# Reshaping a nanobody interface with 7,8-dihydroneopterin aldolase

The starting design was a nanobody (VHH) modelled against 7,8-dihydroneopterin aldolase, a folate biosynthesis enzyme, from Flavobacteriales. Nothing here was measured: the structures were predicted, and every effect on binding reflects a computer model's rating of the interface.

Target sequence: MSKIFLEDIKIYAYHGVLPEENIIGTYYIINAEIHTDLWKASESDDLNDTISYADLNEIIHNEMKIRSKLLEHVAGRIISKINDNFPEISYIKLKISKTSPPMEGEMKGASIELEKSFKPNN

Starting nanobody: QVQLVESGGGLVQAGGSLRLSCTASGYTYPIDIFAWYRQAPGKERELVAAINPEGNSYYADSVKGRFTISRDNTKNTVSLQMDSLKPEDTAVYYCNALIWRDGHPDYSSFWGQGTQVTVSS

Predicted starting complex, target first:
């Protein structure tokens, strides 16, 4: 199975329930693993035969601009939006890491990871 | 290594004003988040104000409307303008800086040594 990896996408965002989180924000690190057939593009060298990394990155950035209370919720929105735009994808795994709250604590952060399989649109 | 130097503390009468300043040196990366904390004797350190890279500012309810945080990114300096000071504002004020470096998923947190603010009645 062919895979696309988006690695360590760094985005400043305002998710969470606390007022300081919603006003000050923090950095988030996003990693995605996407399964789709890449062999056609490997043979044709045609950008239309693959999924643009820039388009995937844009979806992730745009959804991260929309505040959610829960990381699970924003991850769910990103997965749904990617699937809606690229129905040929058979699997998405998305990890969102929230760096430690900017005003408190020594914890490095918290992460969630969602994964979902799809029946690809052939 | 980042060093934070606070200045502008001192003694002032109630209703007066002070301006705290904090400059980050020994580091060339932009500071992502500046904050001011304070700690009165016998109390826990509390967040007073914070400012992010876009200039969004957060204030504790106890100082909202009286204090103003601002930053100068060309000098890596944060300031806290404190107006209408009350005796309950008496505390040691600490500058805090958070930096997220490229290629690192976590942040570095740096603290100043603190500057005393005393408000007399």
């Amino acid at each position: 199975m062919s895979k696309i990896f988006l690695e360590d996408i760094k985005i400043y965002a305002y998710h969470g329930v606390l007022p300081e989180e919603n006003i000050i924000g923090t950095y988030y690190i996003i990693n995605a693993e996407i399964h789709t057939d890449l062999w056609k593009a490997s043979e044709s060298d045609d950008l239309n035969d693959t999924i643009s990394y820039a388009d995937l990155n844009e979806i992730i950035h745009n959804e991260m601009k929309i505040r959610s209370k829960l990381l699970e919720h924003v991850a769910g929105r990103i997965i749904s939006k990617i699937n809606d735009n690229f129905p040929e994808i058979s699997y998405i795994k998305l990890k969102i890491s929230k760096t430690s709250p900017p005003m408190e604590g020594e914890m490095k952060g918290a992460s969630i990871e969602l994964e979902k399989s799809f029946k690809p649109n052939n | 290594q980042v060093q934070l130097v606070e200045s502008g503390g001192g003694l002032v009468q109630a209703g007066g004003s002070l301006r705290l300043s904090c400059t980050a040196s020994g580091y060339t990366y932009p500071i992502d988040i500046f904050a001011w904390y304070r700690q009165a004797p016998g109390k826990e350190r509390e967040l007073v104000a914070a400012i992010n890279p876009e200039g969004n500012s957060y204030y504790a309810d106890s100082v909202k409307g009286r204090f103003t945080i601002s930053r100068d990114n060309t000098k890596n300096t944060v300031s806290l303008q404190m107006d209408s000071l009350k005796p309950e504002d008496t505390a040691v004020y600490y500058c805090n800086a958070l930096i997220w470096r490229d290629g690192h998923p976590d942040y570095s947190s740096f603290w100043g040594q603190g500057t005393q603010v005393t408000v007399s009645s």

Residues are numbered sequentially along each chain, not by an antibody scheme.

The nanobody's CDR2 sat around target I24, with A50, N52 and Y58 all against that side chain and P53 beside target Y12. From CDR1, D32 hydrogen-bonded to target Y27, and I33 bridged target I24 and P102. In CDR3, W100 covered target K10, Y27 and T99, while D102 and D106 formed salt bridges with target K10 and K108, respectively. Framework residues Y37 and L47 met target M103.

Each variant was built on and compared with the baseline, the best design up to that point.

## 1. I33V

The CDR1 replacement I33V was predicted to diminish binding. Isoleucine had touched target I24 and P102, and valine is shorter by a carbon, so it may have filled that hydrophobic gap less well. The variant could not be placed reliably, and I33 stayed.

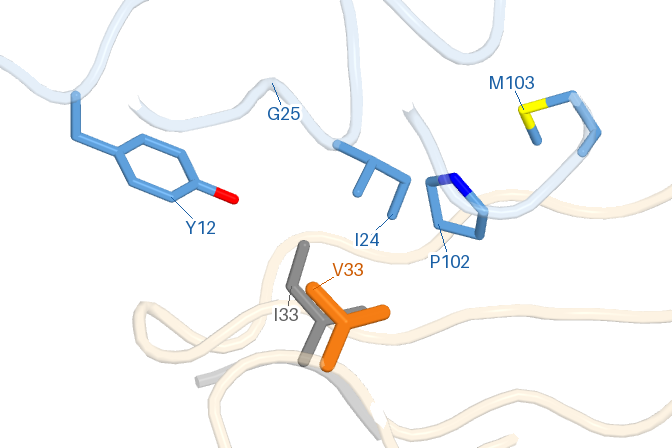
I33V near target I24 and P102, with the old side chain in gray, the new one in orange and target residues in blue. Throughout, dashed lines are the polar contacts of just the one model drawn; the description keeps to bonds found in a majority of the models.

## 2. N52W and N96I

With N52W in CDR2 and N96I in CDR3, the nanobody was predicted to bind far worse. N52 had hydrogen-bonded to target Y14 and the backbone of target I24, whereas N96 only grazed target P102. No trustworthy pose emerged. A bulky indole in a compact polar site is the likelier cause, although the replacements were not separated. Both were dropped.

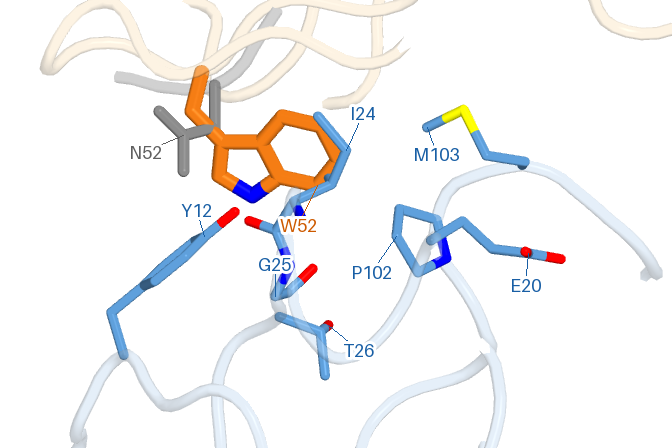
N52W laid onto the baseline pose, near target Y12, I24 and G25.

## 3. D32E and Y58L

Combining D32E in CDR1 with Y58L in CDR2 made the modelled interaction much weaker. D32 had hydrogen-bonded to target Y27, and Y58 had rested on target E20, I23 and I24. Glutamate moves the carboxylate farther out, while leucine gives up a flat ring. Without a dependable pose, neither could be singled out, and the baseline stood.

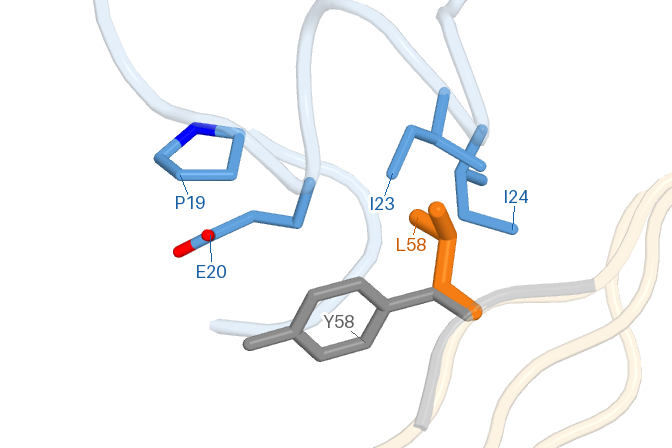
Y58L overlaid on the baseline pose, beside target P19, E20, I23 and I24.

## 4. D32Y and N56G

The pair D32Y and N56G was computed to be strongly unfavorable and was discarded. Tyrosine put a large ring where a small acid had met target Y27. Glycine removed the CDR2 amide that had bonded to the backbone of target I23, and may also have loosened the loop. The variant's placement was too uncertain to show which mattered.

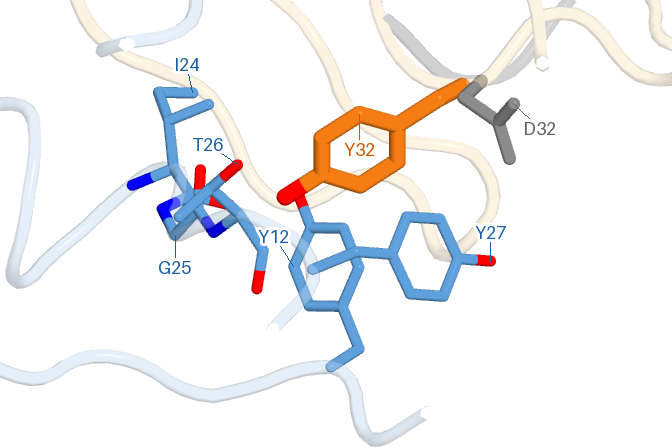
D32Y superimposed on the baseline pose, near target Y12, T26 and Y27.

## 5. Y58K

On its own, Y58K was predicted to diminish binding sharply, so tyrosine remained. Lysine might seem a natural partner for target E20, but the ring had also covered target I23 and I24. A flexible, charged side chain probably suited these isoleucines poorly, though there was no reliable pose to inspect.

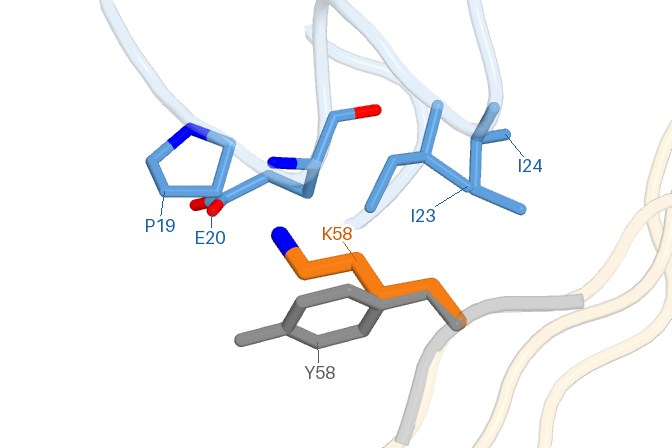
Y58K laid onto the baseline pose, facing target P19, E20, I23 and I24.

## 6. A50V and W100F

With A50V in CDR2 and W100F in CDR3, the nanobody was predicted to bind far better. V50 kept alanine's contact with target I24 and also reached target M103. F100 retained target K10, Y27 and T99 and added I29, while nanobody I33 lost touch with target I24.

Valine plausibly filled spare hydrophobic space, and the smaller ring may have settled more closely onto the target's strands. Their separate shares are unknown, and both entered the baseline.

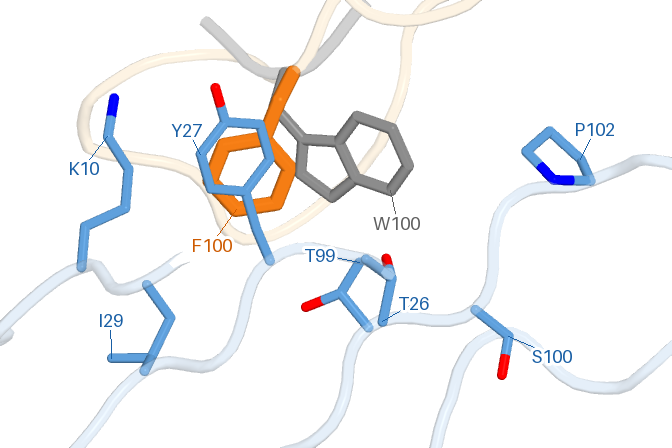
W100F against target K10, Y27, I29 and T99.

## 7. Y107W

The CDR3 replacement Y107W was predicted to boost binding and was carried forward. In the baseline, Y107 had lain against target Y27 and T99 through P102, hydrogen-bonding to target T26 and the Y27 backbone. W107 kept most of that packing and bonded to target T99 instead. The broad indole probably suited this proline-rich surface while still offering a hydrogen-bond donor.

Elsewhere, the nanobody's L47 backbone gained a hydrogen bond to target E104, as did N56 to target Y14. Nanobody Y37 lost its bond to the target M103 backbone, and D102 its salt bridge with target K10.

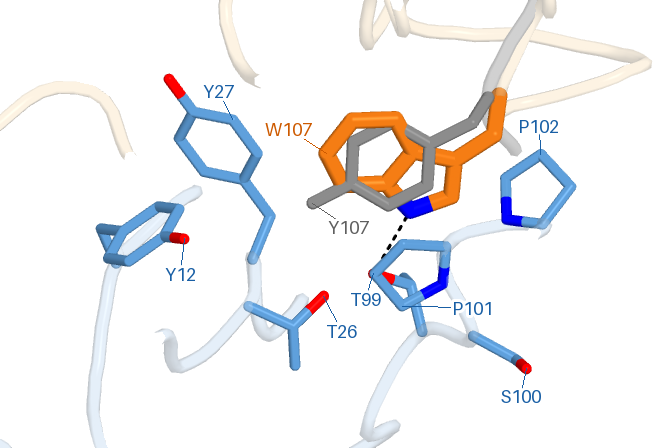
Y107W beside target Y27, T99, S100, P101 and P102.

## 8. Y58H and D106N

Making Y58H together with D106N in CDR3 left predicted binding essentially unchanged. H58 held target I23 and I24 but gave up tyrosine's contacts with target P19 and E20. N106 settled against target T99, which aspartate had only brushed. The replacements may each have been neutral or may have cancelled out, and neither was adopted.

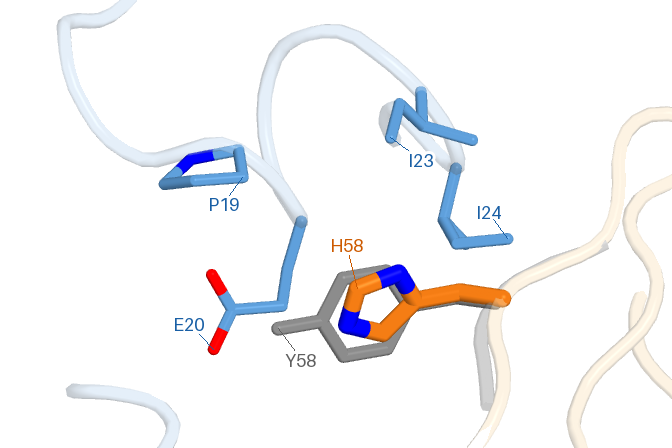
Y58H next to target P19, E20, I23 and I24.

## 9. V50T and F100S

The variant carrying V50T and F100S was far inferior by the score and was set aside. T50 still touched target I24. The new serine hydrogen-bonded to target K10 and touched Y27, but no longer reached target I29 or T99. Nanobody L47 and N56 lost their bonds to target E104 and Y14, although Y37 regained the target M103 backbone. The added hydrogen bonds apparently could not make up for the lost contacts and nonpolar surface.

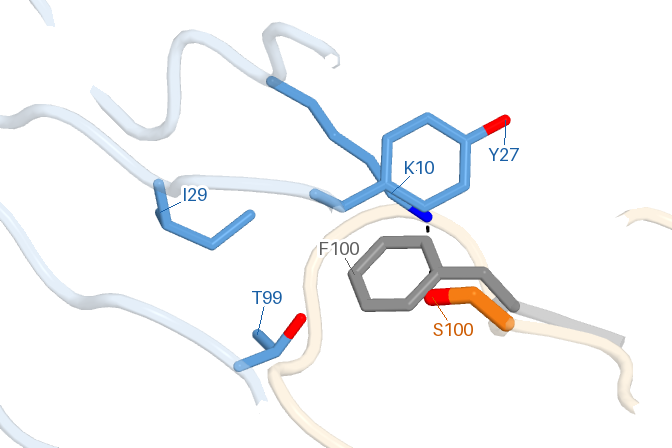
F100S with target K10, Y27, I29 and T99.

## 10. D32N and W107V

The modelled interaction became much weaker with D32N and W107V, and the baseline was retained. Both original residues had leaned on target Y27. Asparagine removed a charge, and valine could neither match the indole's reach across target S100 through P102 nor supply its hydrogen bond to T99. Either loss could have contributed, and no convincing pose was found.

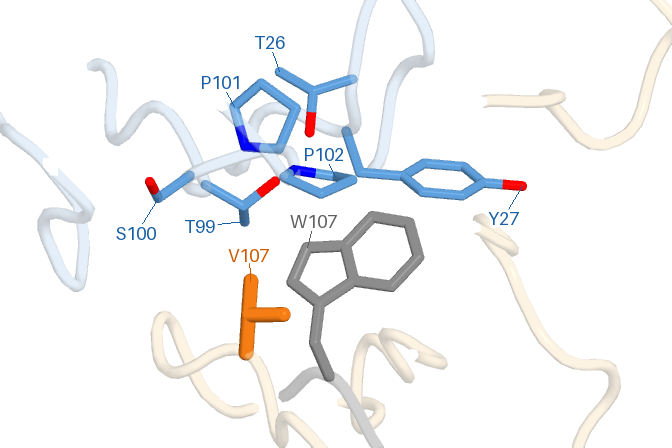
W107V near target Y27, T99, S100, P101 and P102.

## 11. N52L and S109H

Introducing N52L alongside S109H in CDR3 was computed to be highly unfavorable, and neither was kept. Leucine resembles asparagine in size, but its side chain cannot hydrogen-bond to target Y14 or the I24 backbone. Nanobody S109 had only skimmed target P102. This points tentatively to the lost amide, though the variant's position remained unresolved.

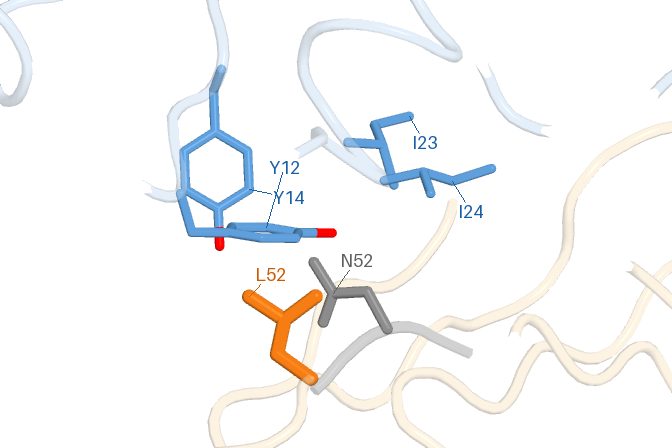
N52L among target Y12, Y14, I23 and I24.

## 12. N56F and L98R

A variant with N56F in CDR2 and L98R in CDR3 was predicted to bind worse. F56 lay against target Y14 but forfeited the hydrogen bonds to that residue and the I23 backbone. R98 touched target P101, whereas leucine had touched P102. Nanobody D102 recovered its salt bridge with target K10, while L47 let go of target E104. The new contacts seemingly repaid less than was lost, and the baseline stood.

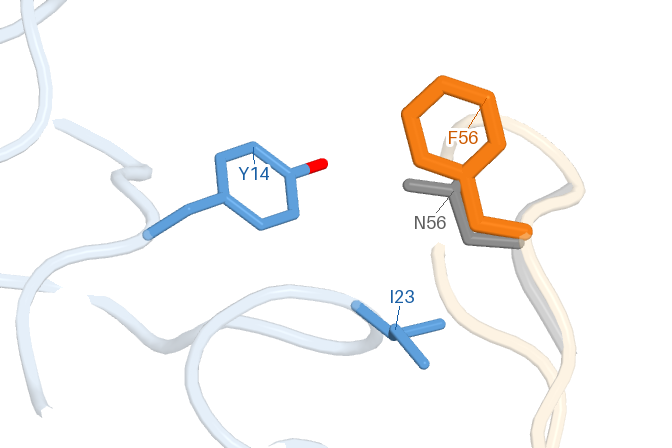
N56F beside target Y14 and I23.

## 13. P53F and Y58L

The CDR2 pair P53F and Y58L was computed to be favorable and joined the baseline. F53 met target Y12, as proline had, and L58 covered the same target residues as tyrosine: P19, E20, I23 and I24. Nanobody I33 resumed packing against target I24, while N52 stopped doing so but kept its hydrogen bonds.

Such similar contacts do not explain the gain, though phenylalanine may offer target Y12 more surface. Leucine was evidently acceptable here, which casts suspicion on D32E in variant 3, albeit in a different background.

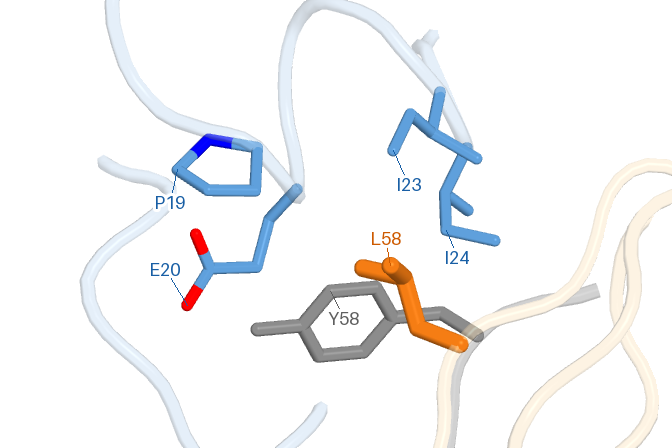
Y58L against target P19, E20, I23 and I24.

## 14. N52D and E54L

Together, N52D and E54L in CDR2 were predicted to diminish binding greatly and were rejected. Both original residues had hydrogen-bonded to target Y14. The nanobody shifted, leaving D52 scarcely in contact with target I24 and L54 against target P102. Nanobody Y37 and N56 also lost their bonds to the target backbone at E104 and I23. The polar links to target Y14 may therefore have helped set the orientation.

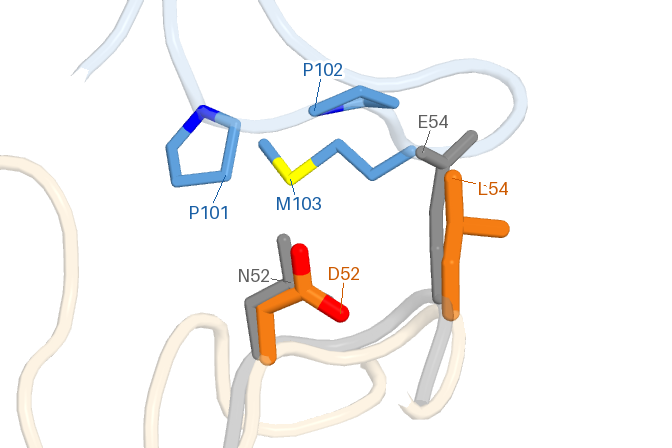
N52D and E54L near target P101, P102 and M103, with the old binder laid onto the new pose.

## 15. N52Y and F100T

Pairing N52Y with F100T gave a much weaker modelled interaction, leaving the baseline in place. Tyrosine probably crowded the site by target Y14 and I24, and threonine offered little to replace the ring across target K10, Y27, I29 and T99. With no credible pose, both explanations remained conjecture.

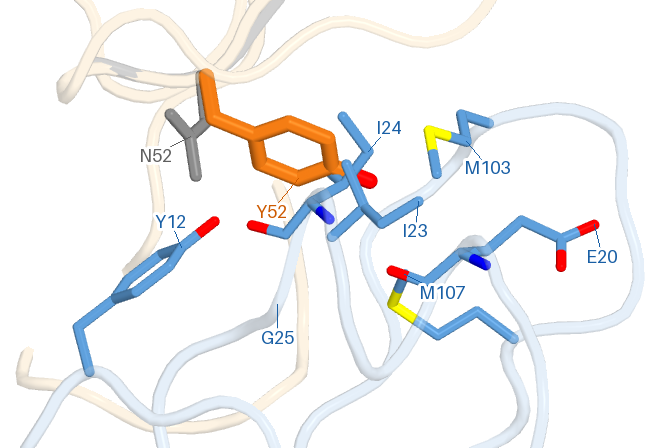
N52Y overlaid on the baseline pose, near target Y12, I23, I24 and M103.

## 16. D32T and L58T

By the score, the variant with D32T and L58T was inferior, and it was not retained. T32 lost the hydrogen bond to target Y27 and made only glancing contact with target Y12 and Y27. T58 kept target I23 and I24 but fell short of P19 and E20. Nanobody V50 picked up target M103, apparently too little to offset these losses.

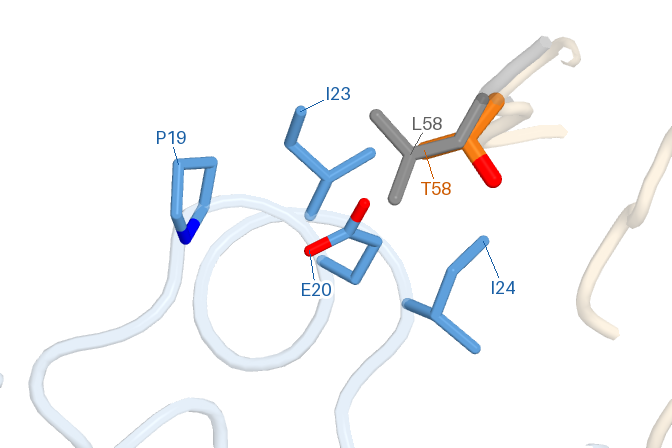
L58T facing target P19, E20, I23 and I24.

## 17. F53L and L98I

With F53L and L98I, the nanobody was predicted to bind far worse, and both were dropped. L53 found no lasting partner where the ring had met target Y12, and I98 touched target M103 in place of P102. Nanobody D32 also lost its packing with target Y27, as did F100 with target I29. Both replacements were hydrophobic, which suggests that shape and branching mattered as well.

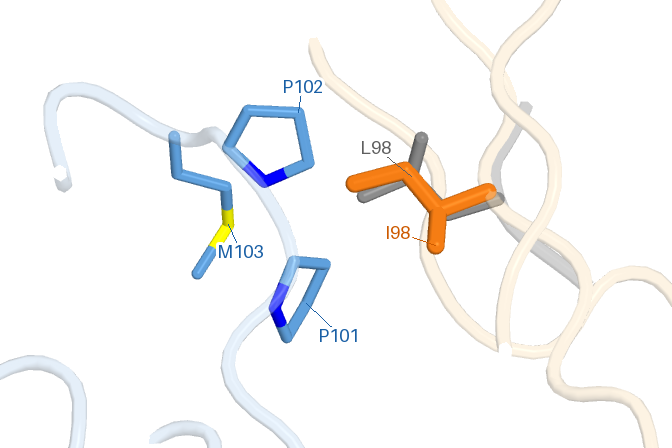
L98I beside target P101, P102 and M103.

## The resulting design and what the target wants

The best design was variant 13, carrying A50V, P53F, Y58L, W100F and Y107W. It was predicted to bind far better than the start, with a confidently modelled interface.

Final nanobody: QVQLVESGGGLVQAGGSLRLSCTASGYTYPIDIFAWYRQAPGKERELVAVINFEGNSLYADSVKGRFTISRDNTKNTVSLQMDSLKPEDTAVYYCNALIFRDGHPDWSSFWGQGTQVTVSS

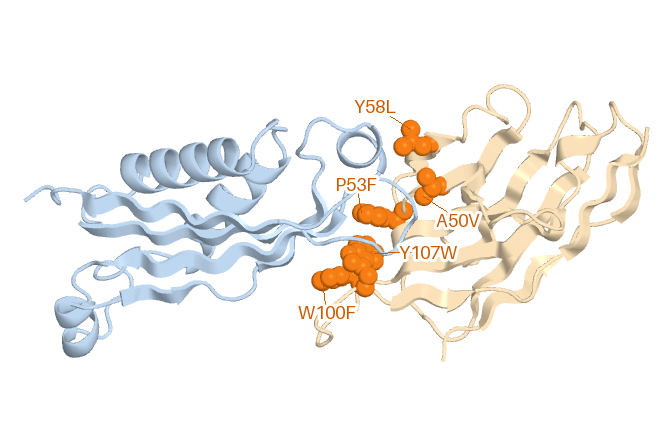
The whole final complex, with the target in pale blue, the nanobody in pale orange and side chains that differ from the start as orange spheres.

The predictions favored well-fitted nonpolar side chains. In CDR3, that meant phenylalanine at 100 over target K10, Y27, I29 and T99, tryptophan at 107 along target T99 through P102, and leucine at 98 against target P102. Around target I24, they favored the nanobody's I33, V50 and L58, with F53 beside target Y12. Among the gains, only Y107W was isolated; the others came in pairs.

They also favored keeping the nanobody's polar anchors: D32 to target Y27, N52 and E54 to target Y14, and N52 and N56 to the target backbone at I24 and I23. Framework Y37 bonded to the target E104 backbone, while the salt bridge from D102 to target K10 came and went without tracking the outcomes.

The predictions argued most directly against lysine at nanobody position 58 and valine at 33. Every variant that replaced D32 or N52, or put a small residue at 100 or 107, was also predicted to bind worse, although each carried a second replacement.